# Changing a minibinder against a PemK/MazF family toxin

The target is a type II toxin-antitoxin system PemK/MazF family toxin from Chloroflexota.

Target sequence: MPSTTIYKQGDILLVPFPYTDQSAIKRRPAVVLSSETYNRLHPDIILAPITSQITNRPDEVSLVDWQTAGLLKPGVVKPILSSFDATLVRRQLGKLSANDLQAVRAMFAQILDLNP

Starting binder: NNRVYSSAEADELYLEGEAFLAAARKLGGKDEKFVKKEYLKMLRRLKSAAKQHPDNPKINDTAELFQAYKEIYF

Predicted starting complex, target first:
Amino acid sequence: MPSTTIYKQGDILLVPFPYTDQSAIKRRPAVVLSSETYNRLHPDIILAPITSQITNRPDEVSLVDWQTAGLLKPGVVKPILSSFDATLVRRQLGKLSANDLQAVRAMFAQILDLNP
Amino acid sequence: NNRVYSSAEADELYLEGEAFLAAARKLGGKDEKFVKKEYLKMLRRLKSAAKQHPDNPKINDTAELFQAYKEIYF
């Protein structure tokens, strides 16, 4: 039976997102960056993690509308991408506002050199 | 917690859980020790009611959401 859930870019999911620290994998909120078409055609989804640790580093996006996105604390999207089998998604927490998604898209376009 | 929850009490507890999350969002991470203590008390009540009412989707989803936020934030 196929999954009835097709995640969309900007959705915020709870997944076992790996860190650079290999001592443990913890479940973290993460934003979907892969397109709906990709997510429909592939068993994987591509995600970036959200942390509540505010570091003010470059190439991070501090979320403005975090309350309506389904978070309990202000969050920052990290410039890290990982691919996950969609069956590893524990649940959806919400989704980014359009403005926050635009900021996240712009950050990844810059760090991945995806310009016209 | 040995409390027995009626169907109506489970529905009210679901609403209490939703109100708790709204209040926690307004605090935005402030008063963390107090919020954690009250959060864990609410989670225990939600899990108990959900176990007693496995066919109630509202209480079960709320209990799962509280467990998820515990893993993320507490």
């Amino acid at each position: 039976m196929p999954s009835t859930t097709i995640y969309k870019q900007g959705d915020i999911l709870l997944v076992p997102f790996p860190y650079t620290d290999q001592s443990a994998i913890k479940r973290r909120p993460a934003v979907v960056l892969s397109s709906e078409t990709y997510n429909r055609l592939h068993p994987d989804i591509i995600l970036a993690p959200i942390t509540s640790q505010i570091t003010n580093r470059p190439d991070e996006v501090s979320l403005v509308d975090w309350q309506t996105a389904g978070l309990l604390k202000p969050g920052v999207v990290k410039p890290i991408l990982s691919s996950f089998d969609a069956t590893l998604v524990r649940r959806q927490l919400g989704k980014l506002s359009a403005n926050d998604l635009q900021a996240v898209r712009a950050m990844f376009a810059q760090i991945l050199d995806l310009n016209p | 917690n040995n409390r027995v929850y009626s169907s109506a009490e489970a529905d009210e507890l679901y609403l209490e859980g939703e109100a708790f999350l709204a209040a926690a969002r307004k605090l935005g991470g402030k008063d963390e020790k107090f919020v954690k203590k009250e959060y864990l008390k609410m989670l225990r009540r939600l899990k108990s009611a959900a176990k007693q009412h496995p066919d109630n989707p509202k209480i079960n989803d709320t209990a799962e959401l509280f467990q998820a936020y515990k893993e993320i934030y507490f």

All structures and changes in binding described here are computed predictions, not measurements.

## Round 1: E64D

Is E64D worth synthesizing if the goal is tighter binding than the starting design? Likely yes: it is predicted to bind better.

E64, in the binder's third helix, forms salt bridges with target R90 and R91. Aspartate keeps them with a side chain one carbon shorter. Elsewhere, binder A68 now packs on target R91, and binder R25 on target Q67. The shorter acid may let the binder settle closer without giving up its charge pairing. This design becomes the incumbent, the best so far.

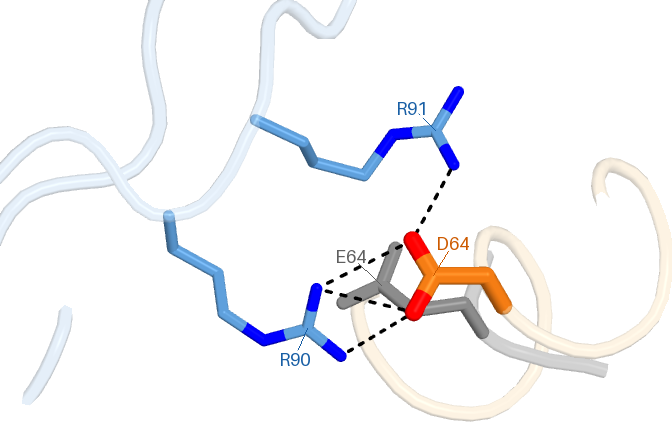
E64D beside target R90 and R91, with the old side chain gray, the new one orange and target residues blue. The close-ups each come from a single predicted structure, whose polar contacts are dashed; the text goes by what most predictions agree on, which may be fewer bonds.

## Round 2: N1Q + D31K

Is N1Q + D31K worse at binding than the incumbent? No, the predictions are comparable.

Both positions lie in binder loops, and neither holds a steady contact with the target before or after. That probably explains why even a charge reversal at 31 passes unnoticed. The incumbent stays.

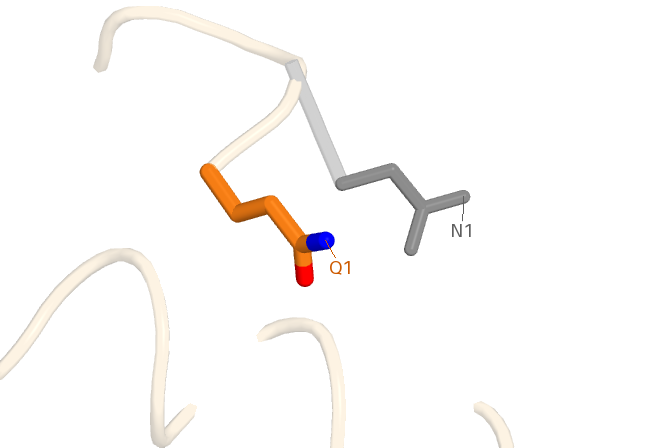
N1Q, with the old binder laid onto the new pose and no target residue near enough to draw.

## Round 3: R25L + G29N + I72A

Would R25L + G29N + I72A bind better or worse than the incumbent? Far worse, by prediction.

R25, in the binder's first helix, hydrogen-bonds with target Q67 and the backbone of L71, and packs on Q67 and L72. Leucine keeps only the L72 contact. In the third helix, binder I72 covers target L14, P29 and L93, whereas alanine reaches only P29. Binder loop position 29 is marginal either way, and A68 loses its packing on target R91. Lost hydrogen bonds and lost hydrophobic cover are both plausible causes. The changes are dropped.

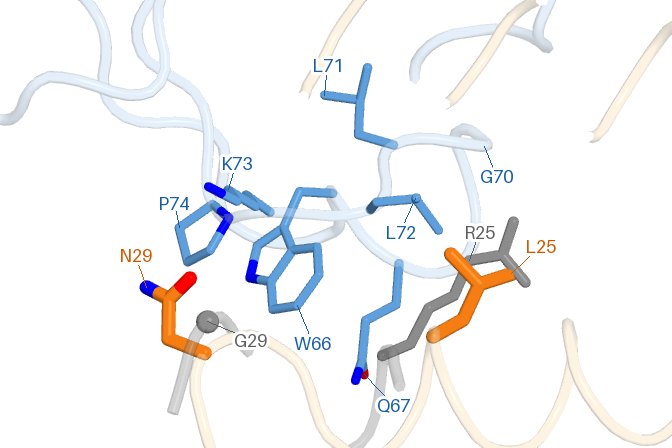
R25L and G29N near target W66, Q67 and the loop from G70 to P74.

## Round 4: L21F + A24T + A68E

Is L21F + A24T + A68E worth making for tighter binding? No, it is predicted to bind far worse.

In the incumbent, L21 in the first helix packs on target L72, A24 grazes that same leucine, and A68 in the third helix rests against target R91. The variant has no reliably modelled binding position, so its contacts cannot be read. All three replacements are larger, which makes crowding a possibility, but no single one can be blamed. The incumbent stands.

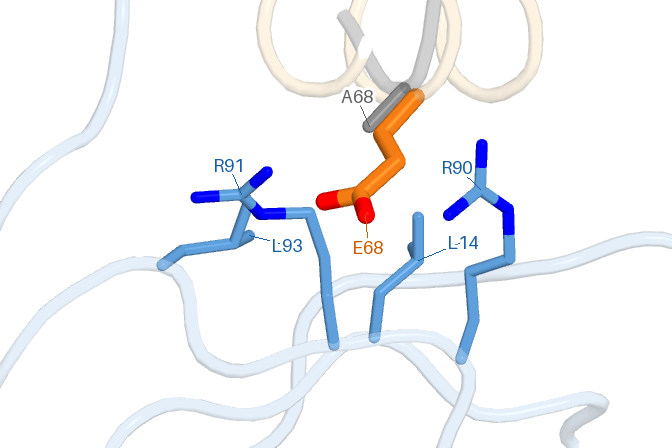
A68E near target L14, R90, R91 and L93, with the variant laid onto the earlier design's pose.

## Round 5: R25Y + L65E

Does R25Y + L65E bind worse than the incumbent? Yes, the prediction is far worse.

Tyrosine replaces the flexible arginine that reaches target Q67, L71 and L72. Glutamate replaces the third-helix leucine that lies against target R91. Again the binder cannot be placed with confidence. An acid near an arginine may look attractive, but arginine also has a hydrocarbon stem, which may be better served by leucine. Neither change is kept.

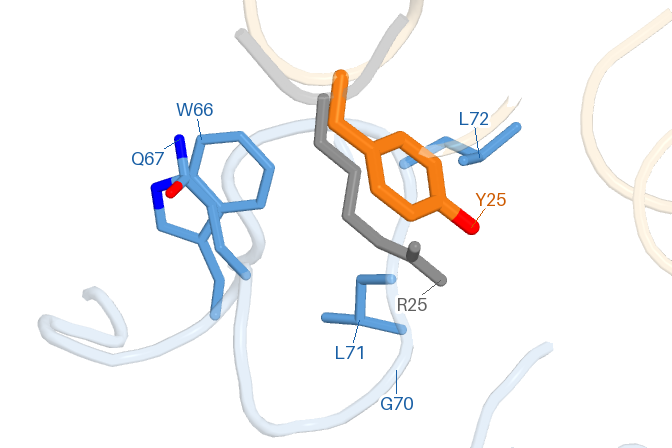
R25Y near target W66, Q67, G70, L71 and L72, with the variant laid onto the earlier design's pose.

## Round 6: E18K + A24V

Would E18K + A24V bind better or worse than the incumbent? It is expected to bind better.

Both changes are in the binder's first helix. A24 only brushes target L72, while valine, with its extra methyl groups, packs against it. Position 18 has no steady target contact as either residue. Fuller hydrophobic packing is the likelier explanation, although an effect of the charge reversal cannot be excluded. Both changes enter the incumbent.

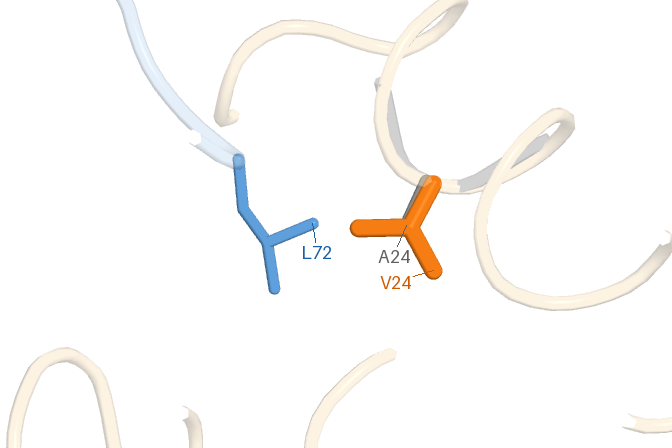
A24V beside target L72.

## Round 7: E71Q + F74Y

Is E71Q + F74Y worth synthesizing for tighter binding? Probably not; predicted binding is about the same.

E71, in the binder's third helix, forms salt bridges with target R27 and R90. Neutral glutamine merely packs on R27. At the binder's tail, tyrosine loses the faint touch that F74 has with target L72. The E71 salt bridges appear dispensable here, perhaps because exposed charges are nearly as well satisfied by water. The incumbent is unchanged.

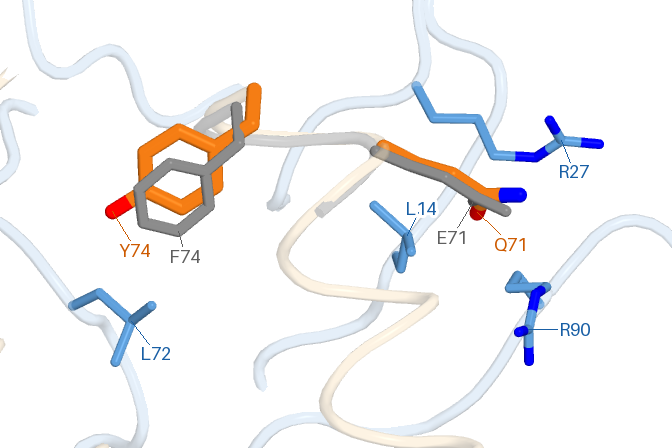
E71Q and F74Y with target L14, R27, L72 and R90.

## Round 8: L21M + Y39H + H53N

Is L21M + Y39H + H53N a worse binder than the incumbent? No, it is predicted to be better.

Methionine at binder position 21 packs on target L72, as leucine does. H39, in the second helix, just reaches that leucine, where Y39 has no steady contact. Loop position 53 remains off the interface, and binder Y69 loses some packing on target G70. Flexible methionine may fit around target L72 more comfortably, but the contacts do not clearly explain the gain. All three changes are carried forward.

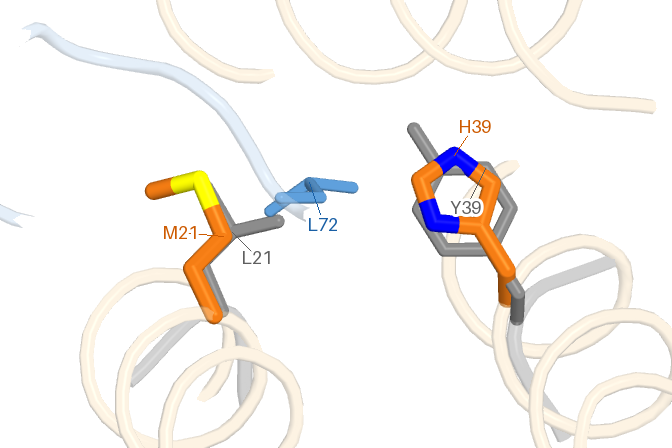
L21M and Y39H around target L72.

## Round 9: D61Y + L65Q

Would D61Y + L65Q bind better or worse than the incumbent? The prediction is far worse.

Both third-helix positions face target R91. D61 engages it through a salt bridge and a hydrogen bond involving the backbone, whereas tyrosine offers hydrogen bonding without charge. Glutamine at 65 scarcely reaches the arginine that leucine packs against. Binder R25 also loses its bond to the backbone of target Q67. Weakening both the ionic and nonpolar hold on R91 probably explains the drop, and the variant is set aside.

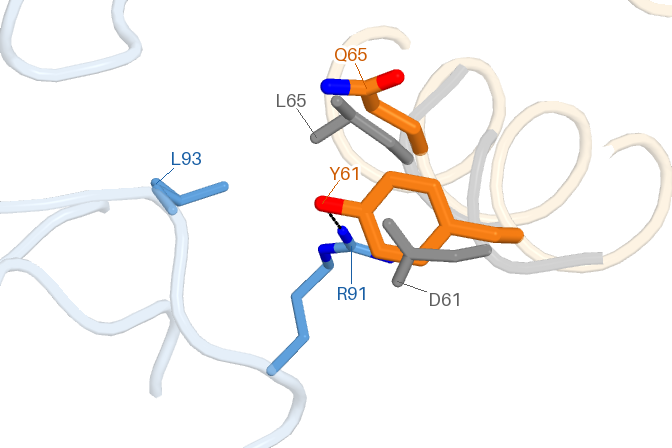
D61Y and L65Q near target R91 and L93.

## Round 10: Y73I

Is Y73I worth making for tighter binding? No, it is expected to bind worse.

Y73, late in the binder's third helix, packs on target L72 and K73 and hydrogen-bonds to the L72 backbone. Isoleucine has no hydroxyl, and it turns up elsewhere, against target F17 and K26, with a backbone-to-backbone bond to R27. Binder E71 also bonds to the R27 backbone, and F74 meets target P29 and I50. Meanwhile, binder M21 leaves target L72, and binder I72 leaves P29 and L93.

The binder seems to shift, and the new contacts apparently do not repay those lost. Y73 stays.

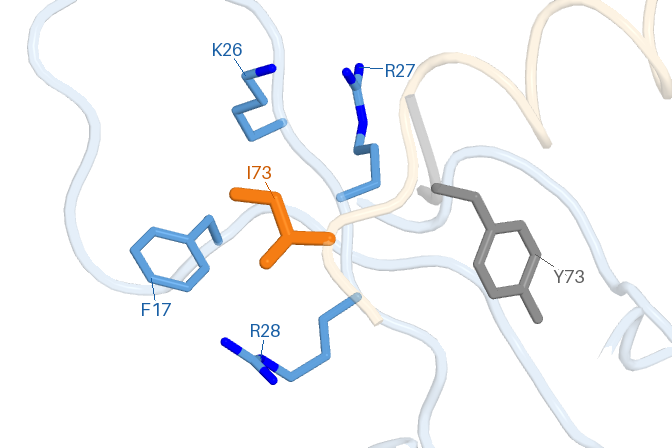
Y73I with target F17, K26, R27 and R28, the old binder being laid onto the new pose.

## Round 11: E32W + L65D + E71Q

Does E32W + L65D + E71Q bind worse than the incumbent? Yes, far worse in the prediction.

In the binder's second helix, tryptophan trades the salt bridge between E32 and target K73 for packing. Q71 again just packs on target R27. D65 gains a salt bridge with target R91, but binder A68 loses contact with R91, and D64, now packing on it, loses its salt bridge with R90. Binder R25 gains a hydrogen bond with target Q67.

Since E71Q is tolerated in round 7, suspicion falls on positions 32 and 65, though the losses at target R90 may add up. The incumbent remains.

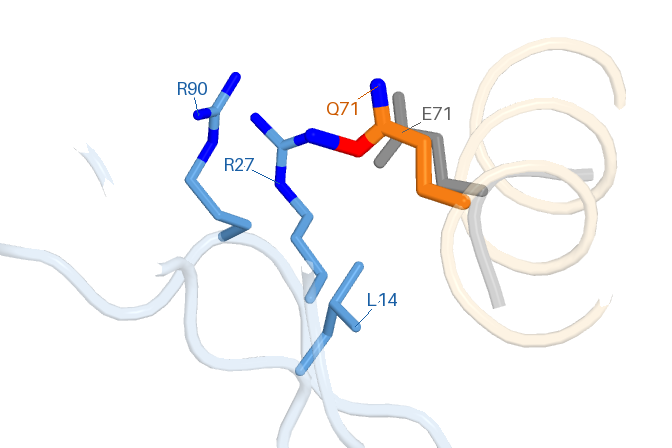
E71Q near target L14, R27 and R90.

## Round 12: M21R + R25E + L65T

Would M21R + R25E + L65T bind better or worse than the incumbent? It is modelled as far worse.

Arginine at binder position 21 gives up the packing on target L72, and binder V24 loses it too. E25 still contacts target Q67 but lacks the arginine's contacts with W66, L71 and L72. Unlike arginine, a carboxylate cannot donate a hydrogen bond to a backbone carbonyl. T65 hydrogen-bonds to target R91 instead of packing on it. The first helix's retreat from target L72 is a likely cause, and none of the changes is kept.

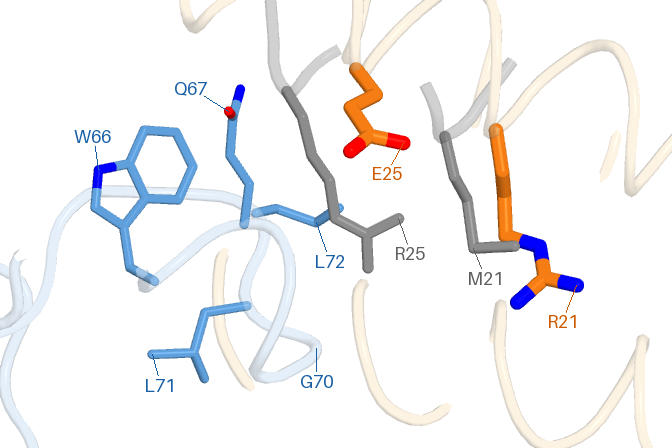
R25E and M21R near target W66, Q67, G70, L71 and L72.

## Round 13: R25H + E71W + I72M

Is R25H + E71W + I72M worth synthesizing for tighter binding? No, its predicted binding is far worse.

Histidine at binder position 25 keeps the bond to the target L71 backbone and the packing on Q67 and L72, but loses W66 and the bond to the Q67 backbone. W71 replaces salt bridges with packing on target L14, R27 and R90. M72 covers the same target residues as isoleucine. Further along the interface, binder D61 loses its hydrogen bond involving the backbone with target R91, and A68 loses its packing there.

Histidine's shorter reach may matter, or tryptophan's bulk may displace the third helix. The incumbent holds.

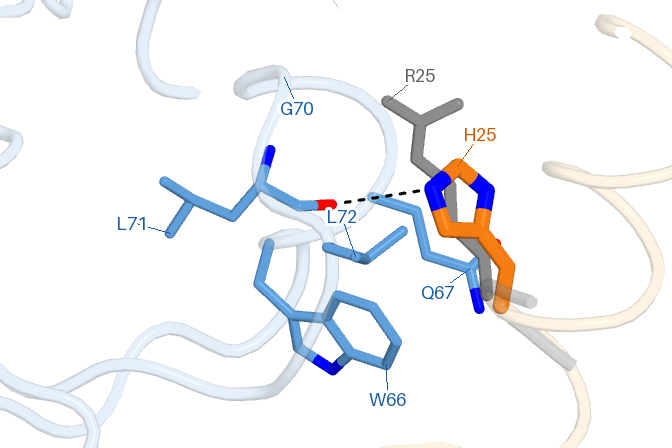
R25H near target W66, Q67, G70, L71 and L72.

## Round 14: K51E + K58D + D64Q

Is K51E + K58D + D64Q worse at binding than the incumbent? Yes, it is predicted to be worse.

Binder positions 51 and 58, in the second and third helices, make no steady target contact before or after. Glutamine at 64 loses the salt bridges with target R90 and R91 and only grazes R91. Binder D61 also loses a hydrogen bond with R91, while R25 gains one with target Q67. Removing the acid at 64 is the most plausible cause, and added negative charge away from the interface does not make up for it. The changes are discarded.

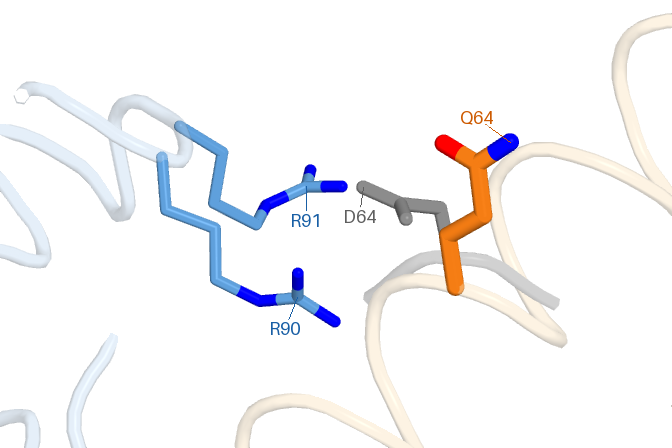
D64Q beside target R90 and R91.

## Round 15: D61W

Would D61W bind better or worse than the incumbent? Worse, according to the prediction.

Binder D61 holds target R91 by a salt bridge and hydrogen bonding. Tryptophan can in principle stack against arginine, but here it hardly makes contact. With nothing else changed, the result suggests that a small acid suits this site better than a large ring. D61 is retained.

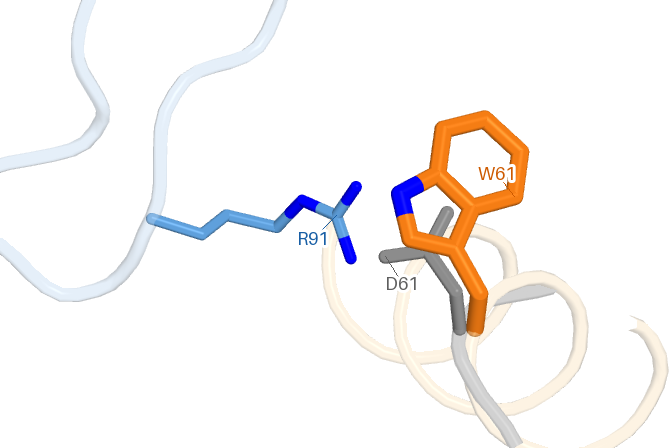
D61W beside target R91.

## Round 16: Y73W

Is Y73W worth making for tighter binding? No, it is expected to bind worse.

Tryptophan at binder position 73 preserves the packing on target L72 and K73 but loses the hydrogen bond to the L72 backbone. Isoleucine loses that bond too, in round 10, so tyrosine's hydroxyl probably supplies something that hydrophobic bulk cannot. The incumbent keeps Y73.

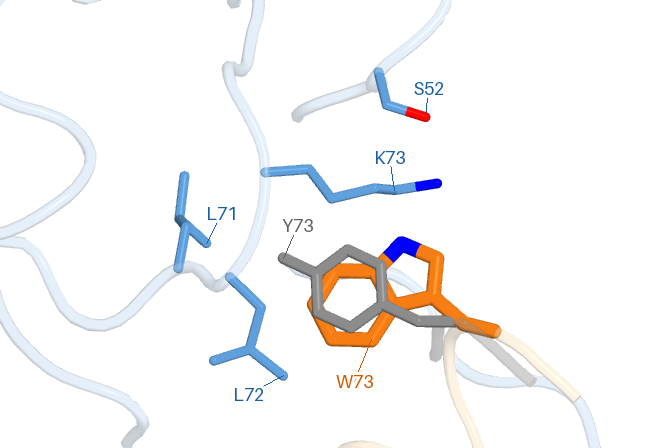
Y73W near target S52, L71, L72 and K73.

## Round 17: V24A + D61E + Y69W

Does V24A + D61E + Y69W bind worse than the incumbent? Yes, the computed result is far worse.

Returning binder position 24 to alanine leaves only a faint contact with target L72. E61 keeps the salt bridge with target R91 but not the hydrogen bond involving the backbone. In the third helix, Y69 packs on target L72 and bonds to the G70 backbone; tryptophan packs more widely, on L71, L72 and L93, but forfeits the bond. Binder M21 also loses target L72, and R25 loses its bond to the Q67 backbone.

The larger ring may push the first helix away, though the three changes cannot be separated. The incumbent stays.

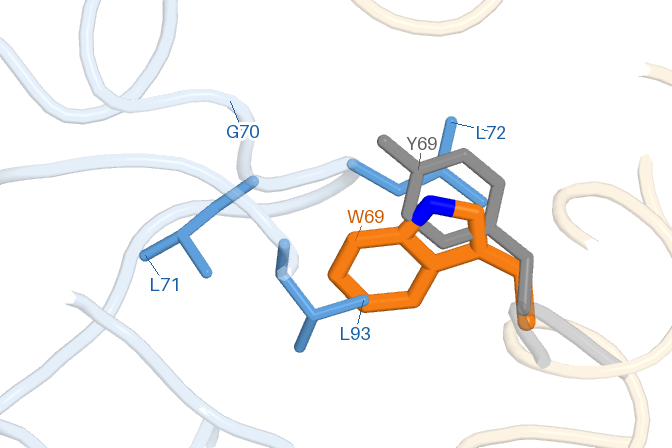
Y69W near target G70, L71, L72 and L93.

## The resulting design

The overall best is the round 8 design, carrying E18K + L21M + A24V + Y39H + H53N + E64D. It is predicted to bind far better than the starting design, and its interface is modelled with confidence.

Final binder: NNRVYSSAEADELYLEGKAFMAAVRKLGGKDEKFVKKEHLKMLRRLKSAAKQNPDNPKINDTADLFQAYKEIYF

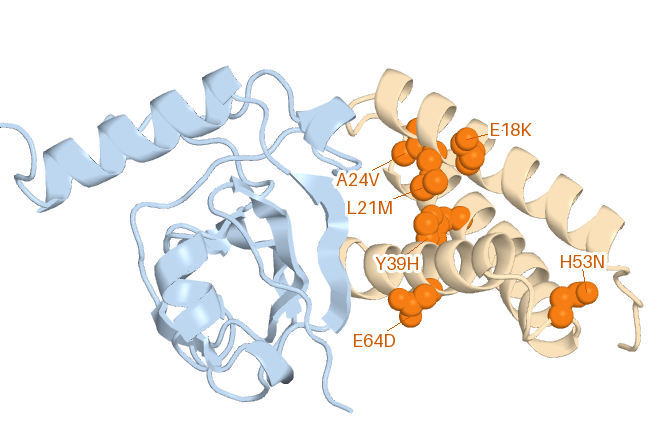
The whole final complex, with the target pale blue, the binder pale orange and side chains that differ from the start as orange spheres.

## What this target wants from a binder

Around the target loop from G70 to K73, the predictions favor enclosing L72 with nonpolar side chains, such as binder M21 and V24, while hydrogen-bonding to the target backbone. Binder R25, Y69 and Y73 do both jobs, and E32 pairs with target K73. The evidence is most direct for tyrosine at 73, since the other positions change only in combinations.

At target R90 and R91, the predictions favor short acids at binder positions 61 and 64, with nonpolar L65 and small A68 against R91. Binder I72 supplies hydrophobic cover for target L14, P29 and L93. The charge at binder position 71 appears less important.

The predictions argue against large rings in place of D61, against losing the acid at 64, and against trading backbone hydrogen bonds for bulk. Every variant that replaces R25 or puts a polar or charged residue at 65 is also predicted to bind far worse, although each carries other changes as well.